Minibinder variants against UDP-N-acetylglucosamine 1-carboxyvinyltransferase

The target is UDP-N-acetylglucosamine 1-carboxyvinyltransferase from Pseudomonadota.

Target sequence: MDKFRVQGPTTLQGEVTISGAKNAALPILFAALLAEEPVEIQNVPKLKDVDTSMKLLSQLGAKVERNGSVHIDASQVNVFCAPYDLVKTMRASIWALGPLVARFGQGQVSLPGGCTIGARPVDLHITGLEQLGATIKLEEGYVKASVEGRLKGAHIVMDKVSVGATVTIMCAATLAEGTTIIENAAREPEIVDTANFLVTLGRRSPGRAPIVLRSRA

Starting binder sequence: DLEFGLNIELVEPNEDDPDILDVYIFRPDDDGEVKIYELPVPKEDFDKLTPESLFELASDENFKKKYTVKR

Folding the sequences together gives this model.
């Protein structure tokens, strides 16, 4: 079936049209940490959380600029910690954890409020990453994720539907060995837009693992 | 030849038939535009199909559909 050939790209330049939901831009900004080549993201709204996300990416070592669209070059990322000062102003900062551990084998995100694990939305992110093979430690007010080598694809059944945790697992799974199945996954437009962005990046990075999102009835 | 890139599938129950799953397959075309291929699959058959066999069925000229997610 010659018409199923996927042309591998020589550069990682993705053009992503955001579906108009403000929050769709945030998952995609953090997913750009997965890319080893520059990306361009169009139709990113001018919002405080977008500005904060760009600042966080810059502190991790990415080159980030806005000139009509947002340009992110994560090739030189060399800091794997999202510090308290930025995380306390934006809950979306948790989305840095998945890409960092998946790409670099480690990541740390501040956990504001010193809350107990087990009853919070972030617990779904942590549980998902653990099922992909990450070791999670809670130390000094941080969630610290690490893995020896690469994450491993898994069949993950989420305890409840969560857009945030679906994003975390989906992004981390792109660099995992093998196939990941996410059952009870969220299917909001943000997830569709994130999937589109990841597939665009994956076209330029052959050999990435398949991801299957399965929504429950 | 070239390898397939990242494969992402969204699977949801069909609204009209609970024994059918609607499978949405996200793949880039040769121009780099992401296409969403849509295939209804009997629930009992889904676990027997691989991502590649699902894509081949969805890309059959009799069932081929093109969909671009845009804003």
């Amino acid at each position: 079936m010659d018409k199923f050939r996927v042309q591998g790209p020589t550069t990682l330049q993705g053009e992503v049209t955001i579906s108009g939901a403000k929050n769709a831009a945030l998952p995609i900004l953090f997913a750009a940490l997965l890319a080893e080549e520059p990306v361009e993201i169009q139709n990113v709204p001018k919002l405080k959380d977008v500005d904060t996300s760009m600042k966080l990416l810059s502190q991790l070592g990415a080159k980030v600029e806005r000139n009509g669209s947002v340009h992110i070059d994560a090739s030189q990322v060399n800091v794997f910690c999202a510090p308290y000062d930025l995380v306390k102003t934006m809950r979306a900062s948790i989305w840095a954890l998945g890409p960092l551990v998946a790409r670099f084998g480690q990541g740390q995100v501040s956990l504001p409020g010193g809350c107990t694990i087990g009853a919070r939305p972030v617990d779904l992110h942590i549980t998902g990453l653990e099922q992909l093979g990450a070791t999670i430690k809670l130390e000094e007010g941080y969630v610290k994720a690490s893995v020896e080598g690469r994450l491993k694809g898994a069949h993950i059944v989420m305890d409840k539907v969560s857009v945030g945790a679906t994003v975390t697992i989906m992004c981390a799974a792109t660099l995992a060995e093998g196939t990941t199945i996410i059952e009870n996954a969220a299917r909001e437009p943000e997830i569709v837009d994130t999937a589109n962005f990841l597939v665009t990046l994956g076209r330029r990075s052959p050999g990435r693992a398949p991801i299957v999102l399965r929504s429950r009835a | 030849d070239l390898e397939f890139g990242l494969n992402i599938e969204l699977v949801e129950p069909n609204e009209d038939d609970p024994d059918i799953l609607d499978v949405y397959i996200f793949r880039p075309d040769d121009d780099g535009e992401v296409k969403i291929y849509e295939l209804p699959v009997p629930k009992e058959d889904f676990d027997k199909l691989t991502p590649e066999s699902l894509f081949e069925l969805a890309s059959d000229e009799n069932f081929k559909k093109k969909y671009t997610v845009k804003r």

Every structure and outcome here is a computer model's prediction, not a laboratory measurement.

The first variant carries the binder mutations N7V, E12D and D60L, and predicted binding is essentially unchanged. Neither it nor the starting design docks with confidence, so there are no contacts to compare. The starting design remains the template, the best design so far, on which each variant is built.

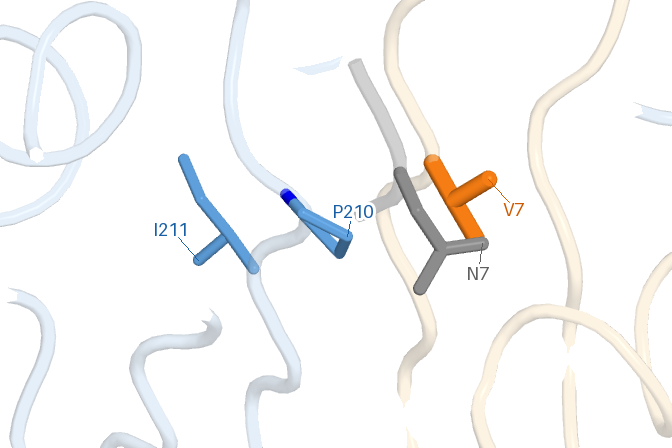
N7V near target Pro210 and Ile211, with the old side chain gray, the new one orange and target residues blue. These views use one predicted model apiece and draw its polar contacts as dashes; the text follows the consensus of the predictions, so the two can differ.

With F4Y, I8L and E9P, predicted binding is reduced. Again there is no reliable pose to explain the result, although proline lacks an amide hydrogen and generally suits a strand poorly. The template is kept.

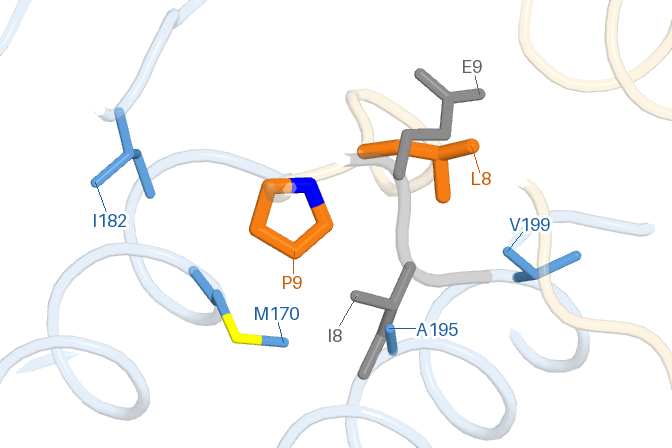
I8L and E9P, with the old binder laid onto the new pose, near target Met170, Ile182, Ala195 and Val199.

L21D with E33Q gives a better predicted binder and becomes the template. A defined pose appears, in which binder Asp21 forms a salt bridge with target Arg214, while Gln33 makes no lasting contact. The charge pair may help settle the binder, whose first strand now pairs with the target strand running from Ile211 to Ser215.

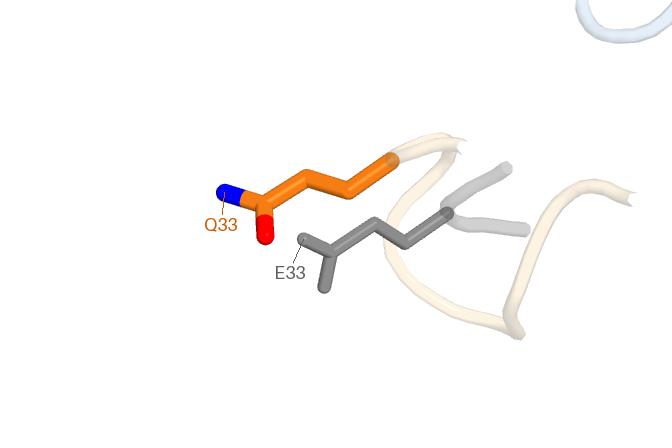
E33Q, with no target residue close enough to be drawn.

N7A, V11E and K43R together sharply reduce predicted binding, and the pose becomes uncertain. In the template, binder Asn7 and Val11 make backbone hydrogen bonds to the target strand, Val11 also rests on target Arg214, and Lys43 has no steady partner. The new side chains could all support the same backbone bonds, so the contacts leave the loss unexplained. None is retained.

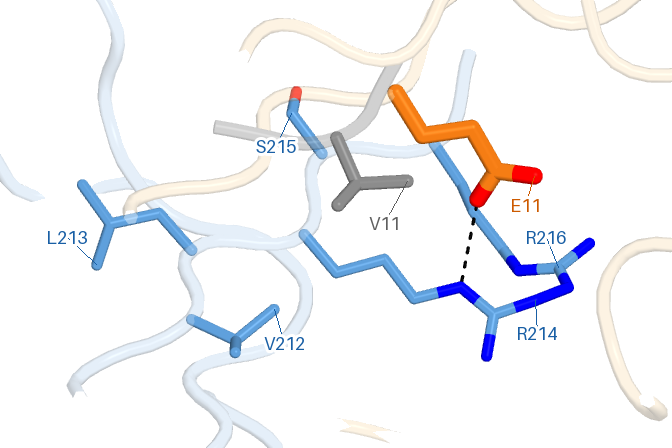
V11E beside target Val212, Leu213, Arg214, Ser215 and Arg216.

The variant with I8V, F26I and F46V is a poorer predicted binder and is dropped. Binder Ile8 and Phe26 had covered a largely nonpolar patch around target Ala195 and Val199, and Phe46 had lain against target Val212 and Arg214. Shrinking all three at once may leave too little packing, and no dependable pose remains.

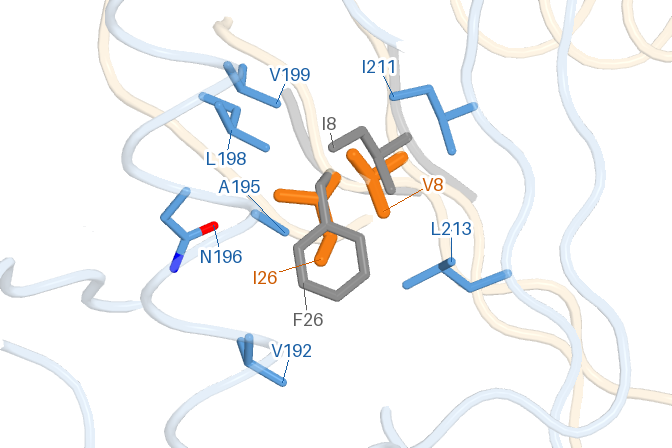
I8V and F26I by target Val192, Ala195, Asn196, Leu198, Val199, Ile211 and Leu213.

F4G, E9L and V11E improve predicted binding and are carried forward. Binder Leu9 keeps the backbone bonds to target Ile211 and Leu213 and adds nonpolar contact with Val212. Binder Glu11 also meets Val212 and forms a salt bridge with Arg214, as Asp21 loses its own in a shifted pose. Gly4 only grazes the target. Fuller coverage of the strand may explain the gain, and V11E evidently fares differently in different company.

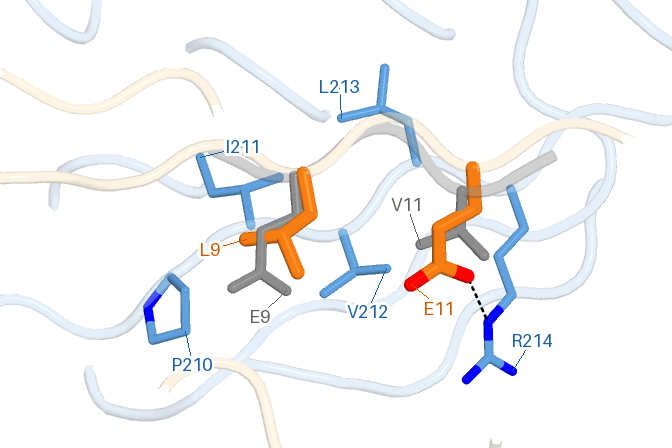
V11E and E9L along target Pro210, Ile211, Val212, Leu213 and Arg214.

Next come G5I and L9Y, which make a much poorer predicted binder with no trustworthy pose. Binder Gly5 had skimmed target Gly202, Arg203, Ser205 and Arg208, while Leu9 had rested on Val212. Either larger side chain could crowd its site, and both are discarded.

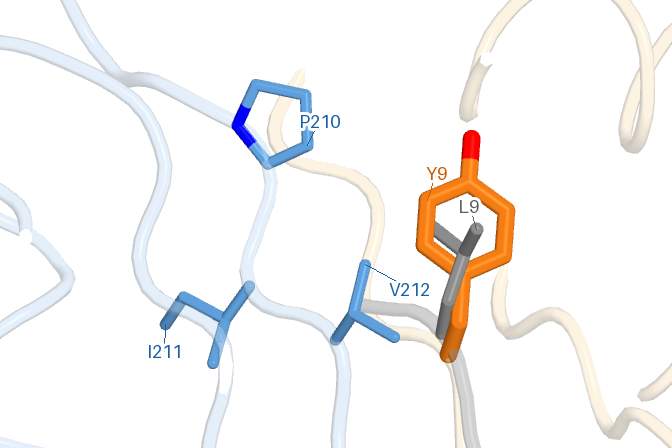
L9Y near target Pro210, Ile211 and Val212.

After L10I, P13E and K43R, predicted binding is about the same. Binder Ile10 meets target Leu213 as leucine did, but Glu13 gives up proline's contacts with Arg216 and Ala217. Binder Arg43 brings a like charge against target Arg216, which also gains salt bridges from binder Glu11 and Asp47. Gains and losses may cancel, and the template stands.

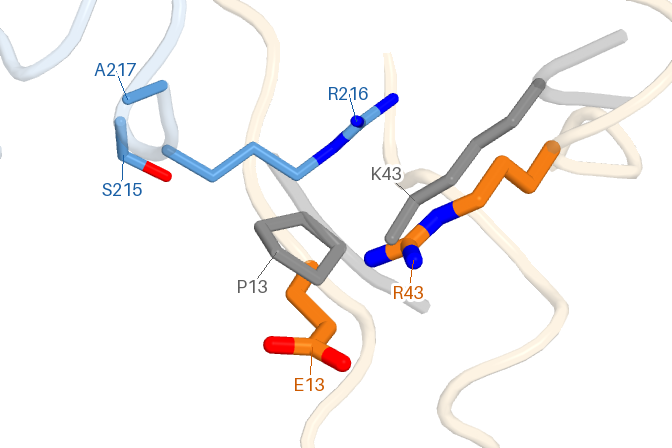
P13E and K43R near target Ser215, Arg216 and Ala217.

D1I with F26V reduces predicted binding and is not adopted. Binder position 1 loses only a glancing contact. At position 26, phenylalanine had spanned target Val192, Ala195 and Asn196, whereas valine reaches Asn196 and Val199. Losing the ring's broad cover of this helix is the likelier cost.

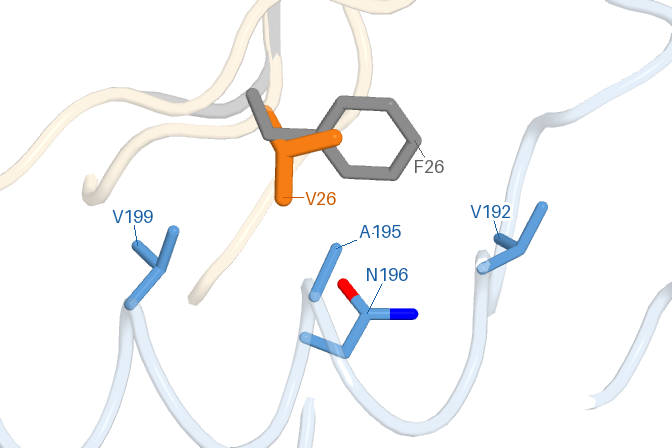
F26V facing target Val192, Ala195, Asn196 and Val199.

The combination E12V, T50S and F55I yields a better predicted binder, the new template. Binder Val12 trades a salt bridge with target Arg187 for packing against it, and Ile55 reaches target Pro210, which phenylalanine did not steadily touch. Ser50 stays off the interface. The new packing, or valine's preference for strands, may outweigh the lost charge pair.

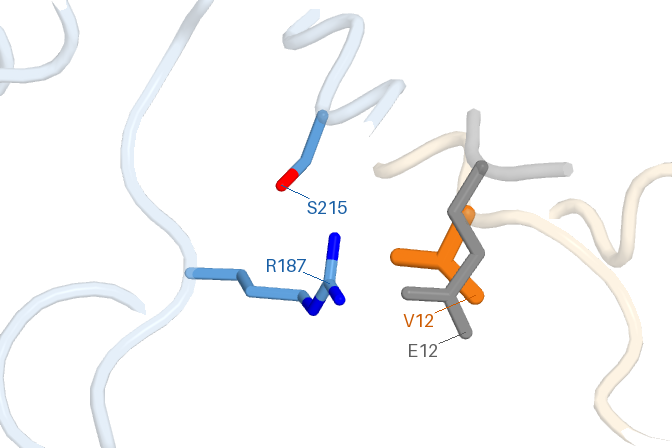
E12V near target Arg187 and Ser215.

N7A, I8V and K43R leave predicted binding effectively unchanged, so the template stays. Binder Ala7 preserves the backbone bond to target Ile211, and Arg43 lies against the like-charged target Arg216. Binder Val8 holds target Ala195, Val199 and Leu213 but lets go of Met170, Leu198 and Ile211. All three mutations appeared earlier in poorer variants, so their effects seem to depend on the surrounding sequence.

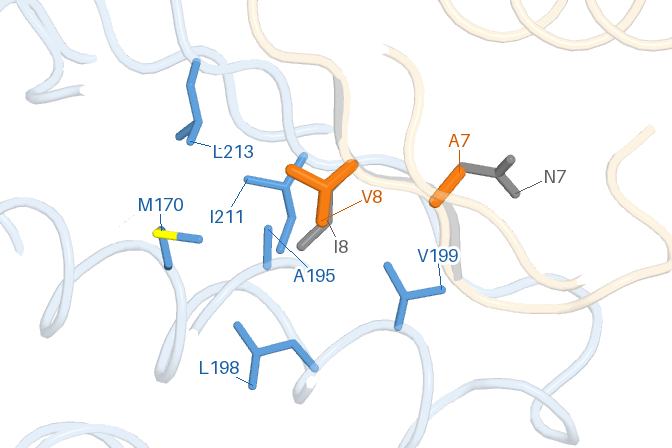
I8V and N7A with target Met170, Ala195, Leu198, Val199, Ile211 and Leu213.

Predicted binding is greatly reduced by N7E, I8F and E11K, which are rejected. Binder Glu7 keeps its backbone bond and Phe8 touches the same target residues as isoleucine, though a ring may fit less comfortably. The clearest change is at binder position 11, where lysine turns the salt bridge with target Arg214 into a meeting of positive charges, a plausible source of repulsion.

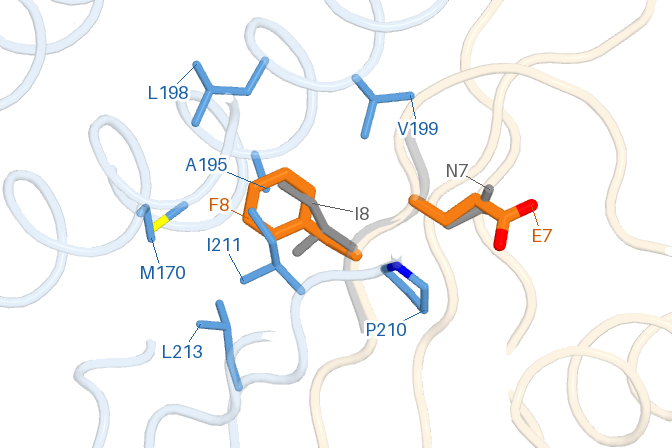
I8F and N7E with target Met170, Ala195, Leu198, Val199, Pro210, Ile211 and Leu213.

A variant bearing D1A, N7M and Q33F is a poorer predicted binder and is set aside. Binder Ala1 and Phe33 have no stable partners, while Met7 adds contact with target Pro210. The pose moves, however, separating binder Ile8 from target Leu213 and binder Glu11 from target Val212. The new contact may not repay this looser fit along the strand.

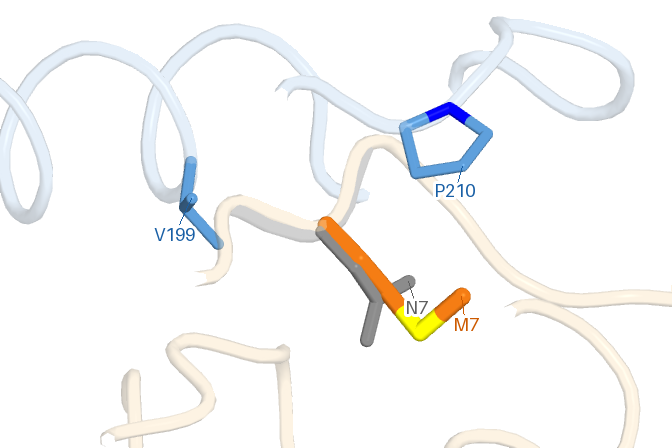
N7M near target Val199 and Pro210.

With L9F, R27M and V34N, predicted binding is reduced and the template is retained. Binder Phe9 extends onto target Pro210, but binder Ile55 loses that residue and Pro51 loses target Val212, suggesting that the ring displaces its neighbors. Met27, like arginine, only brushes target Val199. Binder Asn34 replaces valine's packing on target Asn196 and Thr200 with hydrogen bonds, which may not cover the cost of shedding water.

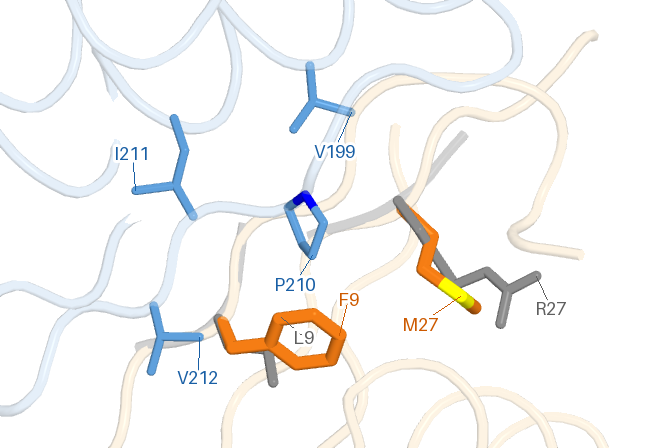
L9F and R27M near target Val199, Pro210, Ile211 and Val212.

G5Q, N7I and V12Q produce a poorer predicted binder and go no further. Binder Gln5 still only skims the target, Ile7 keeps the backbone bond, and Gln12 hydrogen-bonds to the backbone of target Arg187 and touches Val192. In the altered pose, binder Ile8 loses target Met170 and Leu213, and binder Glu11 loses Val212. Weaker central packing may outweigh the new peripheral contacts.

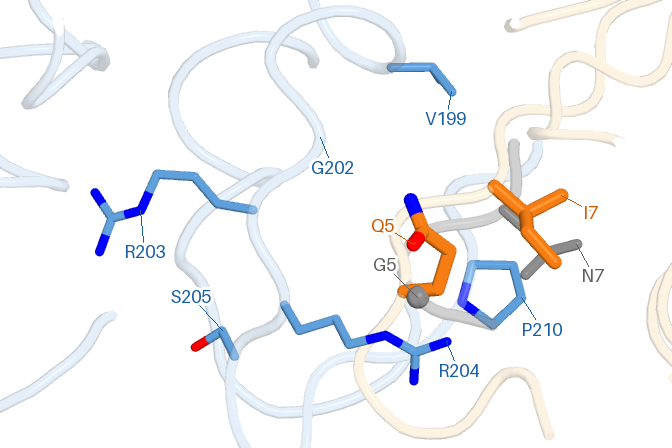
G5Q and N7I near target Val199, Gly202, Arg203, Arg204, Ser205 and Pro210.

N7Y, V12L and I36L cause a large reduction in predicted binding and are not kept. Binder Tyr7 retains the bond to target Ile211, Leu12 still lies on target Arg187, and Leu36 exchanges a faint touch on target Asn196 for packing on Val6. These contacts do not account for so large a drop.

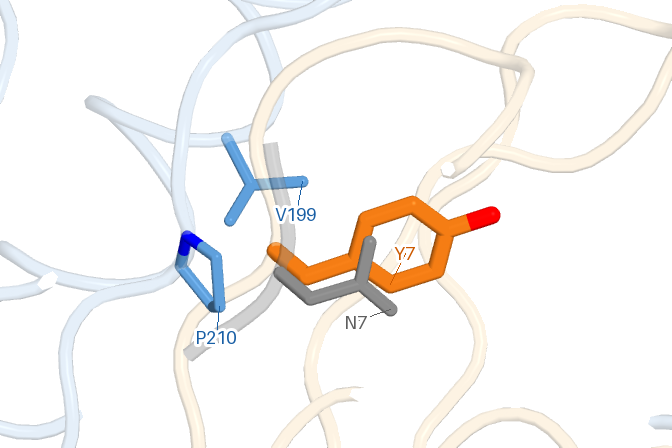
N7Y near target Val199 and Pro210.

E11I, P28A and E52R improve predicted binding and enter the template. Binder Ile11 keeps the backbone bonds and the packing on target Val212 and Arg214. It cannot form a salt bridge, but as the pose shifts, binder Asp21 resumes that role. Ala28 meets target Arg203 as proline did, Arg52 touches target Pro210 more lightly than glutamate, and Ile8 loses target Met170. A strand-favoring side chain with a separate charge partner nearby may suit Arg214, though no mutation is tested alone.

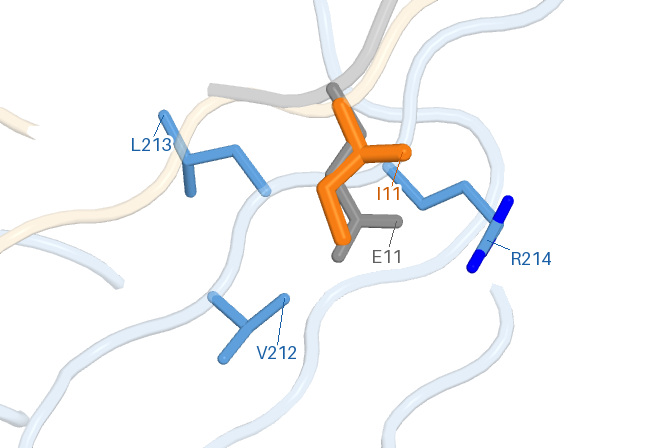
E11I against target Val212, Leu213 and Arg214.

This last variant is the best overall, a far better predicted binder than the starting design, with a confidently modelled interface.

Final binder sequence: DLEGGLNILLIVPNEDDPDIDDVYIFRADDDGQVKIYELPVPKEDFDKLSPRSLIELASDENFKKKYTVKR

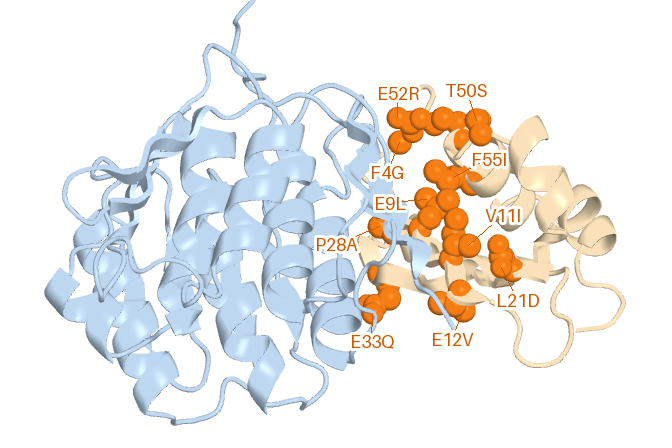
The final complex, with the target pale blue, the binder pale orange and side chains that differ from the start as orange spheres.

The predictions favor a binder strand that pairs with target Ile211, Leu213 and Ser215 through the backbone of positions 7, 9 and 11. On one face, aliphatic side chains at binder positions 6, 8 and 10 cover nonpolar surface that includes target Ala195, Leu198, Val199, Ile211 and Leu213. On the other, binder Leu9 and Ile11 cover target Val212, with Pro51 and Ile55 against target Pro210. Binder Phe26 and Val34 pack on the helix around target Asn196, and binder Val12 rests on Arg187. Target Arg214 is best served by an acidic partner, at binder position 21 or 11.

Because mutations come in groups, the cautions are tentative. The predictions favor keeping Gly5, a small residue at binder position 7 and the ring at 26, and avoiding aromatic residues at 8 or 9, a positive charge at 11 and a polar residue at 34. Extra contacts at the margins appear to be worth little when they loosen packing along the paired strands.